Mutations in a minibinder against an AraC-type domain protein

The target was an AraC-type arabinose-binding/dimerisation domain-containing protein from the Microgenomates group, possibly a single domain of it.

Target sequence: MKYKYSAKEAKKINKHGIDLTVYPTNIKSANVVYVSLEKGHFQEFLDKKSWYIYYIIEGKGTFFLNGEKVEVQPTDILAIPPKTRIHYFGKMKMVLTTTPAFNPKNEEHIRFINESEASSK

Starting binder sequence: QEEEIRKFISFLFNVLDQVPNNDDDEEYEIDEEEIEEELAKYYLDEDTLYQVYYYVLTYLKQSLKNGYISKKIYRRRKKLLKKIIKRYEKRLNQ

Structure prediction before any mutation:
């Protein structure tokens, strides 16, 4: 039984302004991803089936959840139900857990977010 | 209509976002059969197809300009985008 997954085994992905470290756990009930960003996630998206649970490790930021502004700081958790539109700004490091496990076929693109929105929000 | 376009855009990004940013790269290979199966679910006309292509391509160019992705990753994602669009085009001509 394999219990430990190190970062060197992880898939590294850059998208929409964020950097993801995706561990190959292959668990259907949940997926855990390390997220790092300097400015924001410049795509608004939703997941049709999974809860998105963010734990804030360091930094500060603002999430927009179905348009509702929610400020976050280290040690906060956000528990976001399926079908919630998500985008966020800030310089942060986070752990993202999706339950059930992330399936890209369930992710929907809503719109692109302009960087100017981060300056005015 | 608009929902189908949004789903197609979502599919394209879900594929393009899987292109890793590793420096030690072998060419990223896609599952051609899986792509063909997914394309069969959509009924976009040619004009809509090109509007979606330019929408996604513009975002990739902006991502490169803003430093979200490297030039190497941009080229790989652009190449993959063009490949998918060309395959859909072939389906429209059958």
């Amino acid at each position: 039984m394999k219990y430990k997954y190190s970062a060197k085994e992880a898939k590294k992905i850059n998208k929409h302004g964020i950097d993801l470290t995706v561990y190959p756990t292959n668990i259907k009930s949940a997926n855990v991803v390390y997220v790092s960003l300097e400015k924001g996630h410049f795509q608004e998206f939703l997941d049709k089936k999974s809860w998105y649970i963010y734990y804030i490790i360091e930094g500060k930021g603002t999430f927009f959840l179905n348009g509702e502004k929610v400020e976050v700081q280290p040690t906060d958790i956000l528990a976001i139900p399926p079908k919630t539109r998500i985008h966020y700004f800030g310089k942060m490091k986070m752990v993202l857990t999706t339950t059930p496990a992330f399936n890209p076929k369930n992710e929907e693109h809503i719109r692109f977010i302009n960087e100017s929105e981060a300056s005015s929000k | 209509q608009e929902e189908e376009i949004r789903k197609f855009i979502s599919f394209l990004f879900n594929v393009l976002d899987q292109v890793p940013n590793n420096d030690d790269d072998e060419e990223y290979e896609i599952d051609e059969e899986e792509i063909e199966e997914e394309l069969a679910k959509y009924y976009l006309d040619e004009d809509t197809l090109y509007q979606v292509y330019y929408y996604v391509l513009t975002y990739l160019k902006q991502s490169l300009k803003n430093g979200y992705i490297s030039k190497k990753i941009y080229r790989r994602r652009k190449k993959l985008l063009k490949k998918i669009i060309k395959r859909y085009e072939k389906r429209l001509n059958q």

All structures and effects on binding here came from a prediction model and are presumably reasonable estimates, but none was measured.

1. The candidate P20K+Y59K changed the binder's loop residue Pro20, which lay against target Lys11, and Tyr59 in helix 3, which hydrogen-bonded to target His16 and touched Phe112. By the model, it was far less likely to bind than the starting design. No reliable complex emerged. Added positive charge beside Lys11 or loss of the ring at 59 could have been responsible.

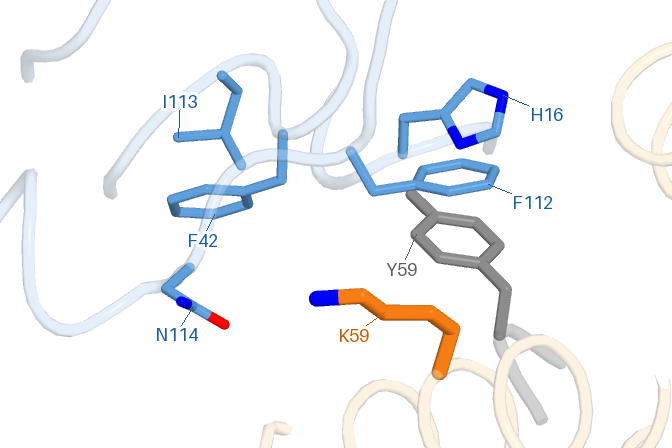
Y59K near target His16, Phe42 and Phe112, with the old side chain gray, the new one orange and target residues blue. Only one of the repeated predictions is pictured each time, with dashes for its possible hydrogen bonds; some don't hold up in repeat predictions, and the text doesn't count them.

2. P20W alone replaced the proline next to target Lys11. Binding was predicted to weaken. The model could not place this binder with confidence, perhaps because tryptophan was too bulky for a loop running beside the target's strand.

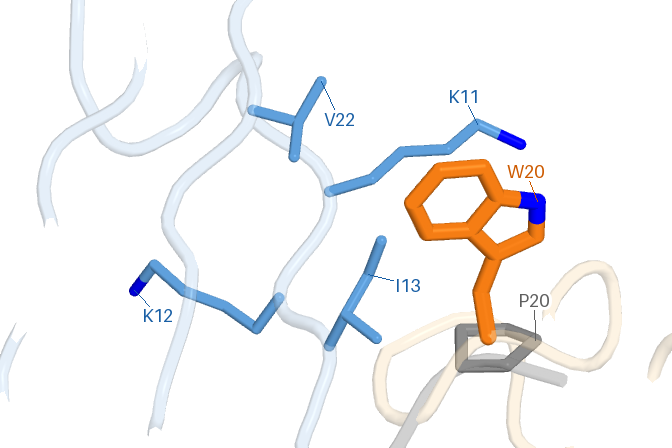
P20W with target Lys11, Lys12 and Ile13.

3. S10T+Y59H altered Ser10 in helix 1, which touched target Glu108 and hydrogen-bonded to the His109 backbone, along with the tyrosine facing target His16. The candidate was inferior by the score. Its position on the target was uncertain, and the effects of the two mutations could not be separated.

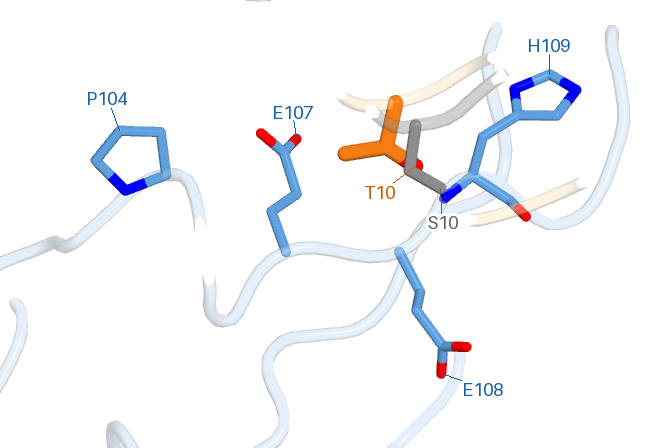
S10T with target Glu107, Glu108 and His109.

4. Y55L+Y59K removed both helix 3 tyrosines that rested on target Phe112, with Tyr55 also hydrogen-bonding to His109 and Tyr59 to His16. The model judged it less likely to bind and gave no dependable structure. Stripping polar rings from this aromatic patch was a plausible cause, though neither mutation was isolated.

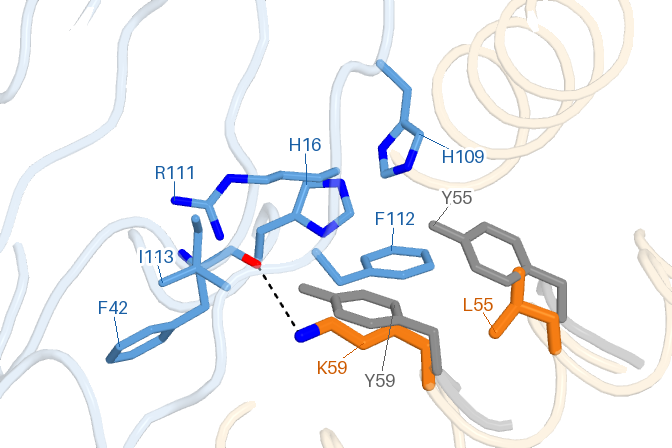
Y55L+Y59K with target His16, His109 and Phe112.

5. F13L changed a helix 1 phenylalanine that sat against target His16 and Phe112. This mutation was predicted to strengthen binding, and the candidate became the best design so far. Leu13 kept the contact with Phe112 and traded His16 for His109. A smaller nonpolar side chain probably fitted more easily among the target's rings.

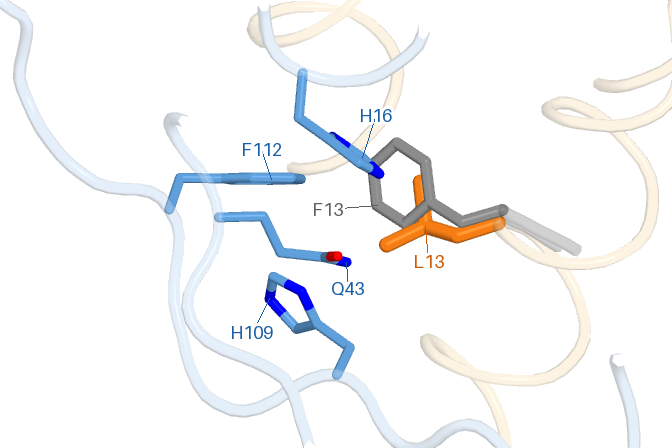
F13L with target His16, His109 and Phe112.

6. On the Leu13 design, P20W+Y59L replaced the proline beside target Lys11 and the tyrosine bonded to His16. It was far inferior by the score, and the binding mode was unresolved. Tryptophan had already fared poorly alone, and leucine could not have supplied the hydrogen bond to His16.

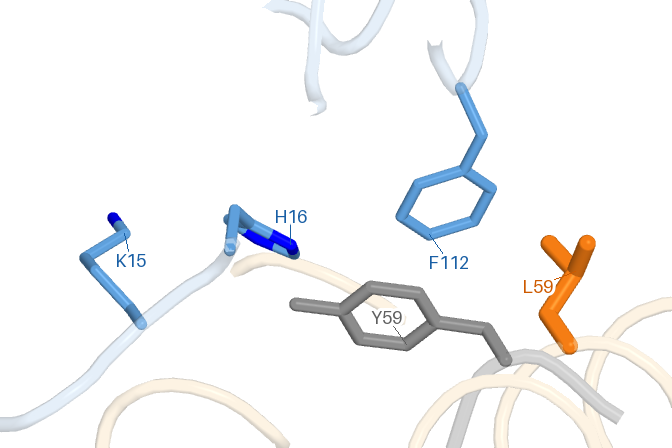
Y59L with target Lys15, His16 and Phe112.

7. Y59H was next made alone on the Leu13 design, again replacing the tyrosine that met target His16 and Phe112. By the model, the candidate was much more likely to bind, and the mutation was carried forward. His59 kept the hydrogen bond to His16 and the contact with Phe112, but no longer pressed against His16. The smaller polar ring may have done the same work with less crowding. Candidate 3 had also contained it, but alongside Thr10 and Phe13.

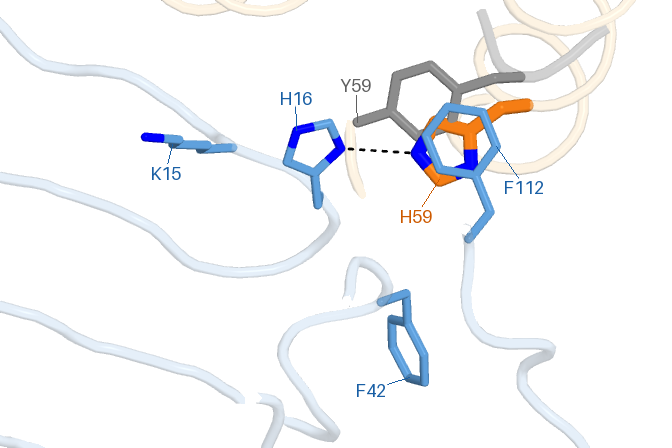
Y59H with target His16, Phe42 and Phe112.

8. P20R+Y68L changed the proline beside target Lys11 and the loop residue Tyr68. That tyrosine touched target Gly17 and Phe42 and hydrogen-bonded to Glu115 and, through a backbone bond, to Asn14. The pair was predicted to weaken binding. Arg20 lay against target Lys12, while Leu68 kept the tyrosine's contacts except the bond to Glu115. Binder Asp17 gained a salt bridge to target Lys15 but lost its bond to His16. The missing hydrogen bonds, or a long cation among lysines, could have explained the decline.

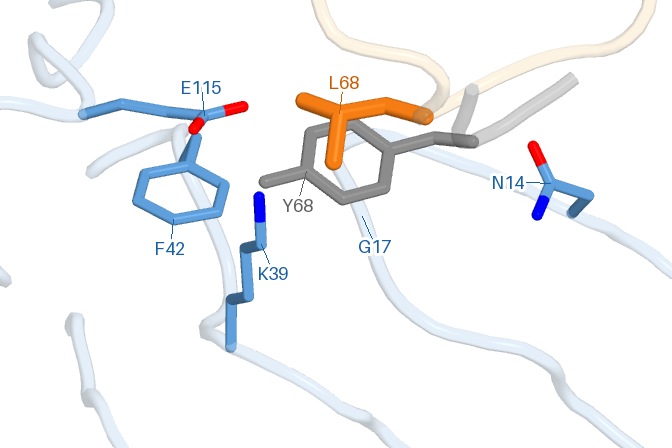
Y68L with target Asn14, Gly17, Phe42 and Glu115.

9. S10T alone added a methyl group to the serine that met target Glu108 and the His109 backbone. The result was far inferior to the best design so far by the score. Thr10 kept those contacts and also reached Glu107, but binder Asn14 lost its bond to the Glu107 backbone and Pro20 left target Lys11. The branched side chain may have nudged helix 1 out of position, and may also have held back candidate 3.

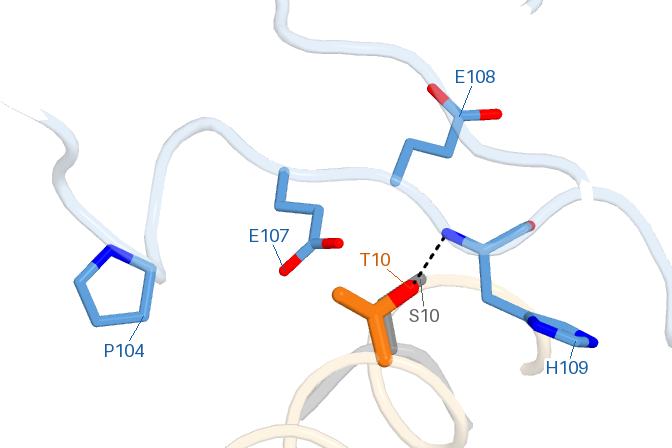
S10T with target Pro104, Glu107, Glu108 and His109.

10. N21V changed a loop asparagine that formed a backbone-to-backbone hydrogen bond with target Lys12 and also touched Ile13 and Asn14. Predicted binding was essentially unchanged, and the mutation was not kept. Val21 lost only the contact with Asn14, suggesting that the main chain mattered more here than the side chain.

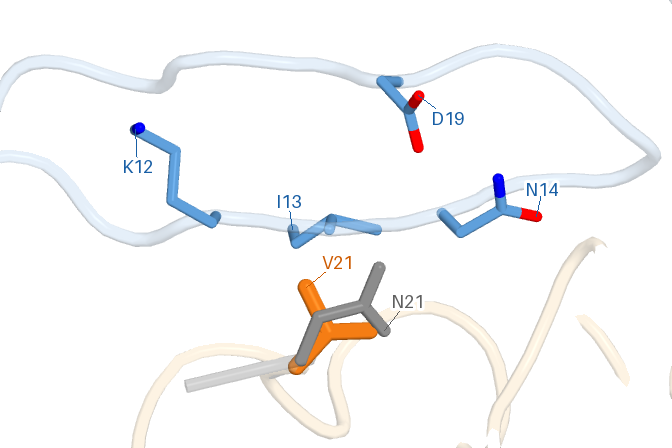
N21V with target Lys12, Ile13 and Asn14.

11. L13Y+Q18R changed two helix 1 residues: Leu13, against target His109 and Phe112, and Gln18, which only grazed Lys11, Ile13 and Phe102. The model rated the candidate much less likely to bind and found no convincing arrangement. A large ring at 13 may have brought back crowding, or Arg18 may have been repelled by Lys11.

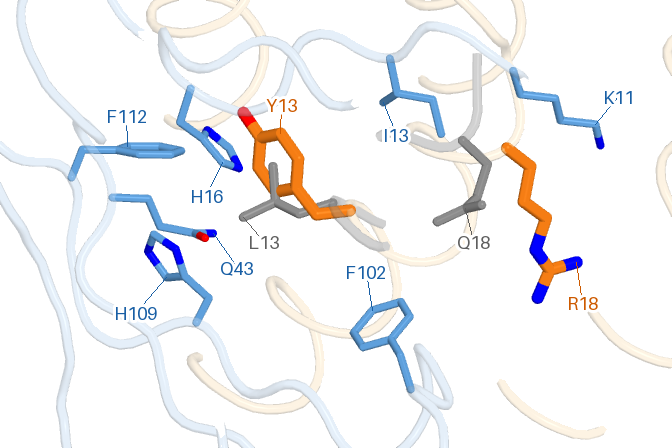
L13Y+Q18R with target Lys11, His16, Phe102, His109 and Phe112.

12. V19I+V56I enlarged two binder valines, Val19 in a loop skimming target Ile13 and Val56 in helix 3 at the edge of Phe112. The candidate was superior by the score, so both mutations stayed. Ile19 made no consistent target contact, and Ile56 remained marginal to Phe112. Binder Asp17 gained a salt bridge to target Lys15, while Asn21 lost touch with Ile13. These contacts did not clearly explain the gain, which may have come from packing within the binder.

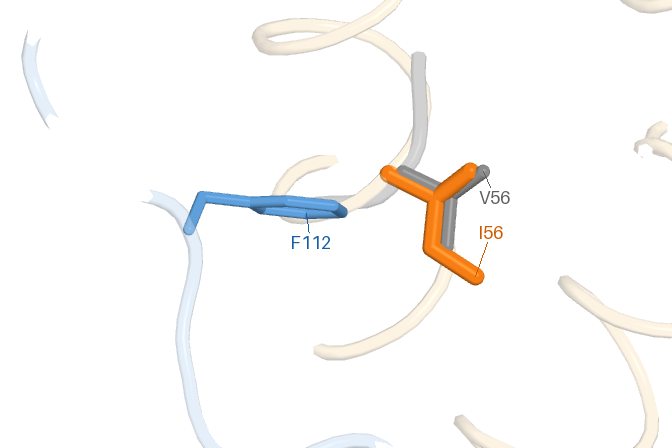
V56I with target Phe112.

13. Q18E put an acid in place of the glutamine that brushed target Lys11, Ile13, Phe102 and Pro104. By the model, it was about as likely to bind as the best design so far, and it was set aside. Glu18 formed a salt bridge with Lys11 and leaned on Pro104. An ion pair at the rim may have gained little over contact with water.

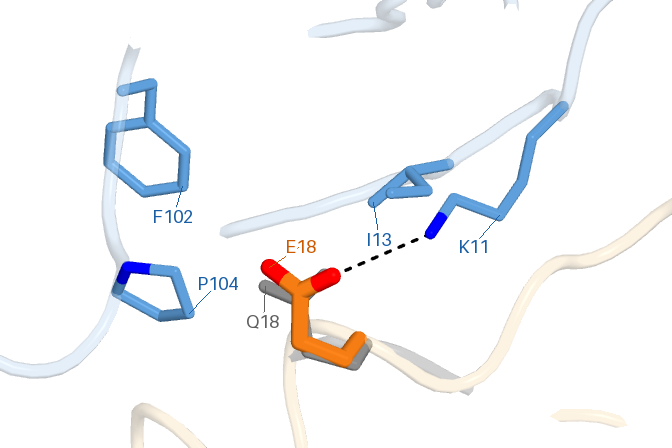
Q18E with target Lys11, Ile13, Phe102 and Pro104.

14. N21V+H59Y changed the asparagine paired with the target Lys12 backbone and the histidine facing His16 and Phe112. Binding was predicted to weaken sharply. Val21 kept the backbone bond, Tyr59 pressed against His16 again, and binder Asp17 lost its salt bridge to target Lys15. Candidates 7 and 10 pointed to the returning tyrosine as the likelier cause.

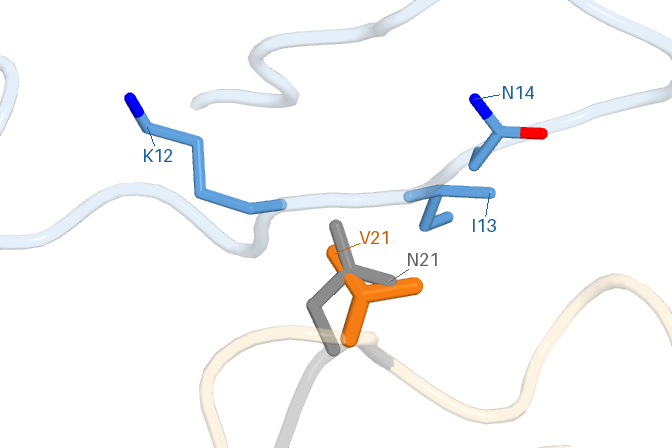
N21V with target Lys12, Ile13 and Asn14.

15. S63M+Y68R changed Ser63 in helix 3, which had no lasting target contact, and Tyr68, which touched target Gly17 and Phe42 and hydrogen-bonded to Glu115. By the model, the candidate was more likely to bind, and it became the best design so far. Met63 reached target His16 and Phe42. Arg68 formed a salt bridge with Glu115 and a backbone hydrogen bond to target Asn14, although it sat near the like-charged Lys39. Binder His59 gained contact with Phe42, while Asp17 lost its bridge to Lys15. Fuller cover of the aromatic patch and the new ion pair were both plausible contributors.

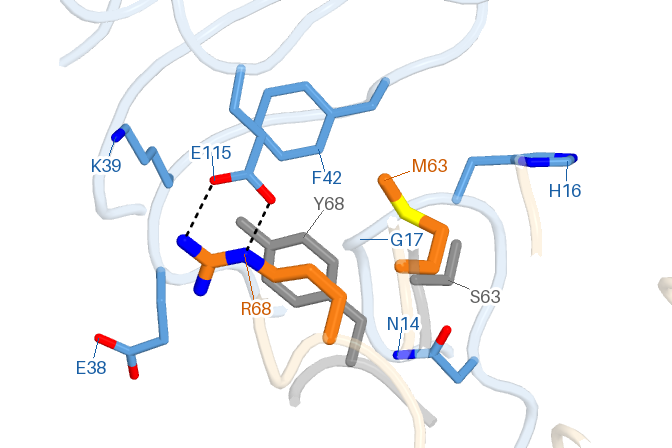
S63M+Y68R with target His16, Lys39, Phe42 and Glu115.

16. Q18E+E38D changed the glutamine near target Lys11 and Phe102, plus binder Glu38 in helix 2, which made no regular target contact. The candidate was level with the best design so far by the score and was not adopted. Glu18 again paired with Lys11, Asp38 just reached target Lys105, and binder Arg6 bridged to target Glu108. Peripheral salt bridges again seemed to add little.

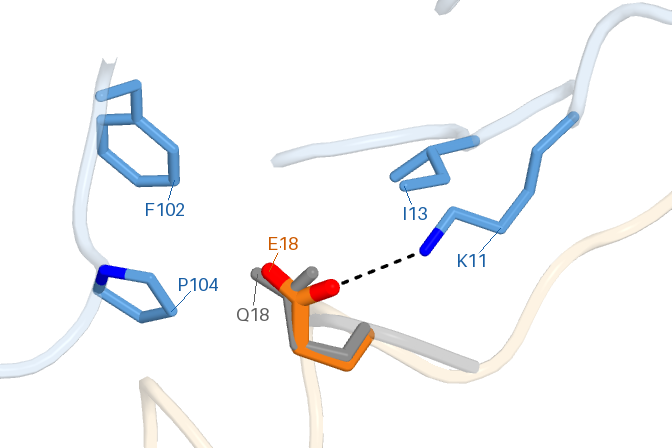
Q18E with target Lys11, Ile13, Phe102 and Pro104.

17. Q18Y+P20N replaced the same lightly engaged glutamine and the proline against target Lys11. The model predicted no real change in binding, and neither mutation was retained. Tyr18 spread over target Ile13, Phe102 and Pro104 and hydrogen-bonded to Lys11, Lys15 and Glu107. The compact Asn20 kept the Lys11 contact and bonded to the Lys12 backbone. Why these added contacts brought no gain was unclear.

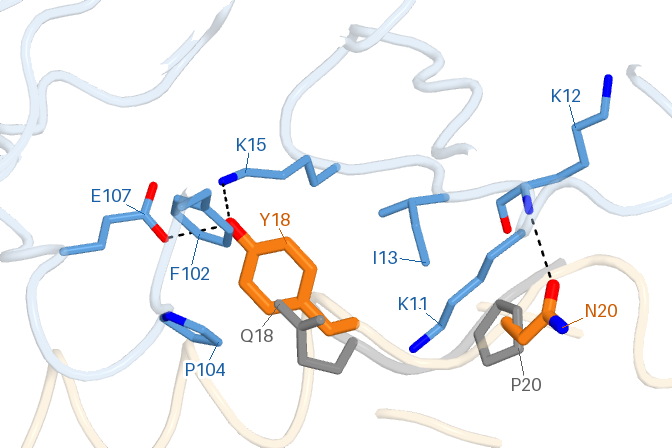
Q18Y+P20N with target Lys11, Lys12, Lys15, Phe102 and Glu107.

18. R77V replaced the helix 4 arginine that hydrogen-bonded to the backbone of target Asn14. By the model, this candidate was far less likely to bind. No trustworthy complex was obtained. Valine could neither reach that backbone nor bond to it through its side chain, which suggested that the arginine was an anchor.

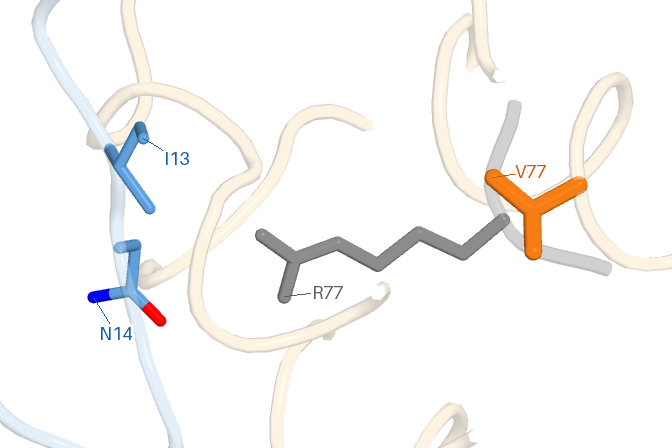
R77V overlaid on the earlier design's pose, with target Ile13 and Asn14.

The best design overall was candidate 15, carrying F13L+V19I+V56I+Y59H+S63M+Y68R. It was far superior to the start by the score, and its interface was predicted with confidence.

Final binder sequence: QEEEIRKFISFLLNVLDQIPNNDDDEEYEIDEEEIEEELAKYYLDEDTLYQVYYYILTHLKQMLKNGRISKKIYRRRKKLLKKIIKRYEKRLNQ

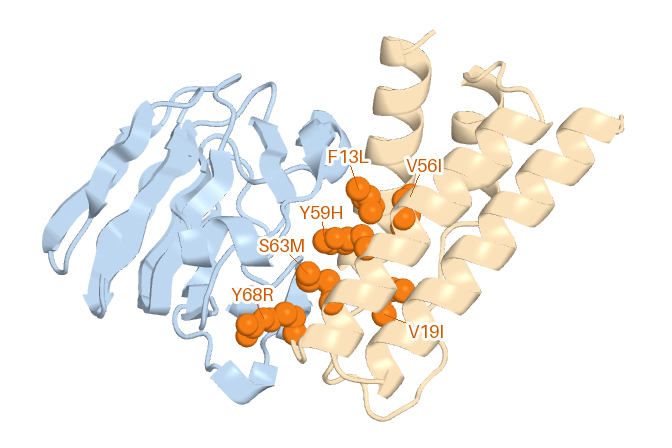
The whole final complex, with the target pale blue, the binder pale orange and side chains that differ from the start as orange spheres.

The predictions favored a binder that covered the target's His16, Phe42, His109 and Phe112 with moderately sized side chains. Binder position 13 did best with leucine, and position 59 with histidine, a small ring able to hydrogen-bond to His16. Tyr55 and Met63 completed that cover, and Arg68 paired with target Glu115. Met63 and Arg68 were only assessed together, as were Ile19 and Ile56.

Around this patch, the favored designs hydrogen-bonded to the target's backbone: binder Ser10 to His109, Asn14 to Pro104 and Glu107, Asn21 to Lys12, and Arg77 to target Asn14. Position 10 preferred the small, unbranched serine and position 77 the long hydrogen-bond donor, whereas position 21 tolerated valine.

The predictions argued against threonine at 10, valine at 77 and tryptophan at 20. Less directly, they disfavored lysine or leucine at 59 and added positive charge near target Lys11 and Lys12. Large rings at 13 and 59 fared worse than their smaller replacements, and extra contacts from position 18 brought no predicted benefit.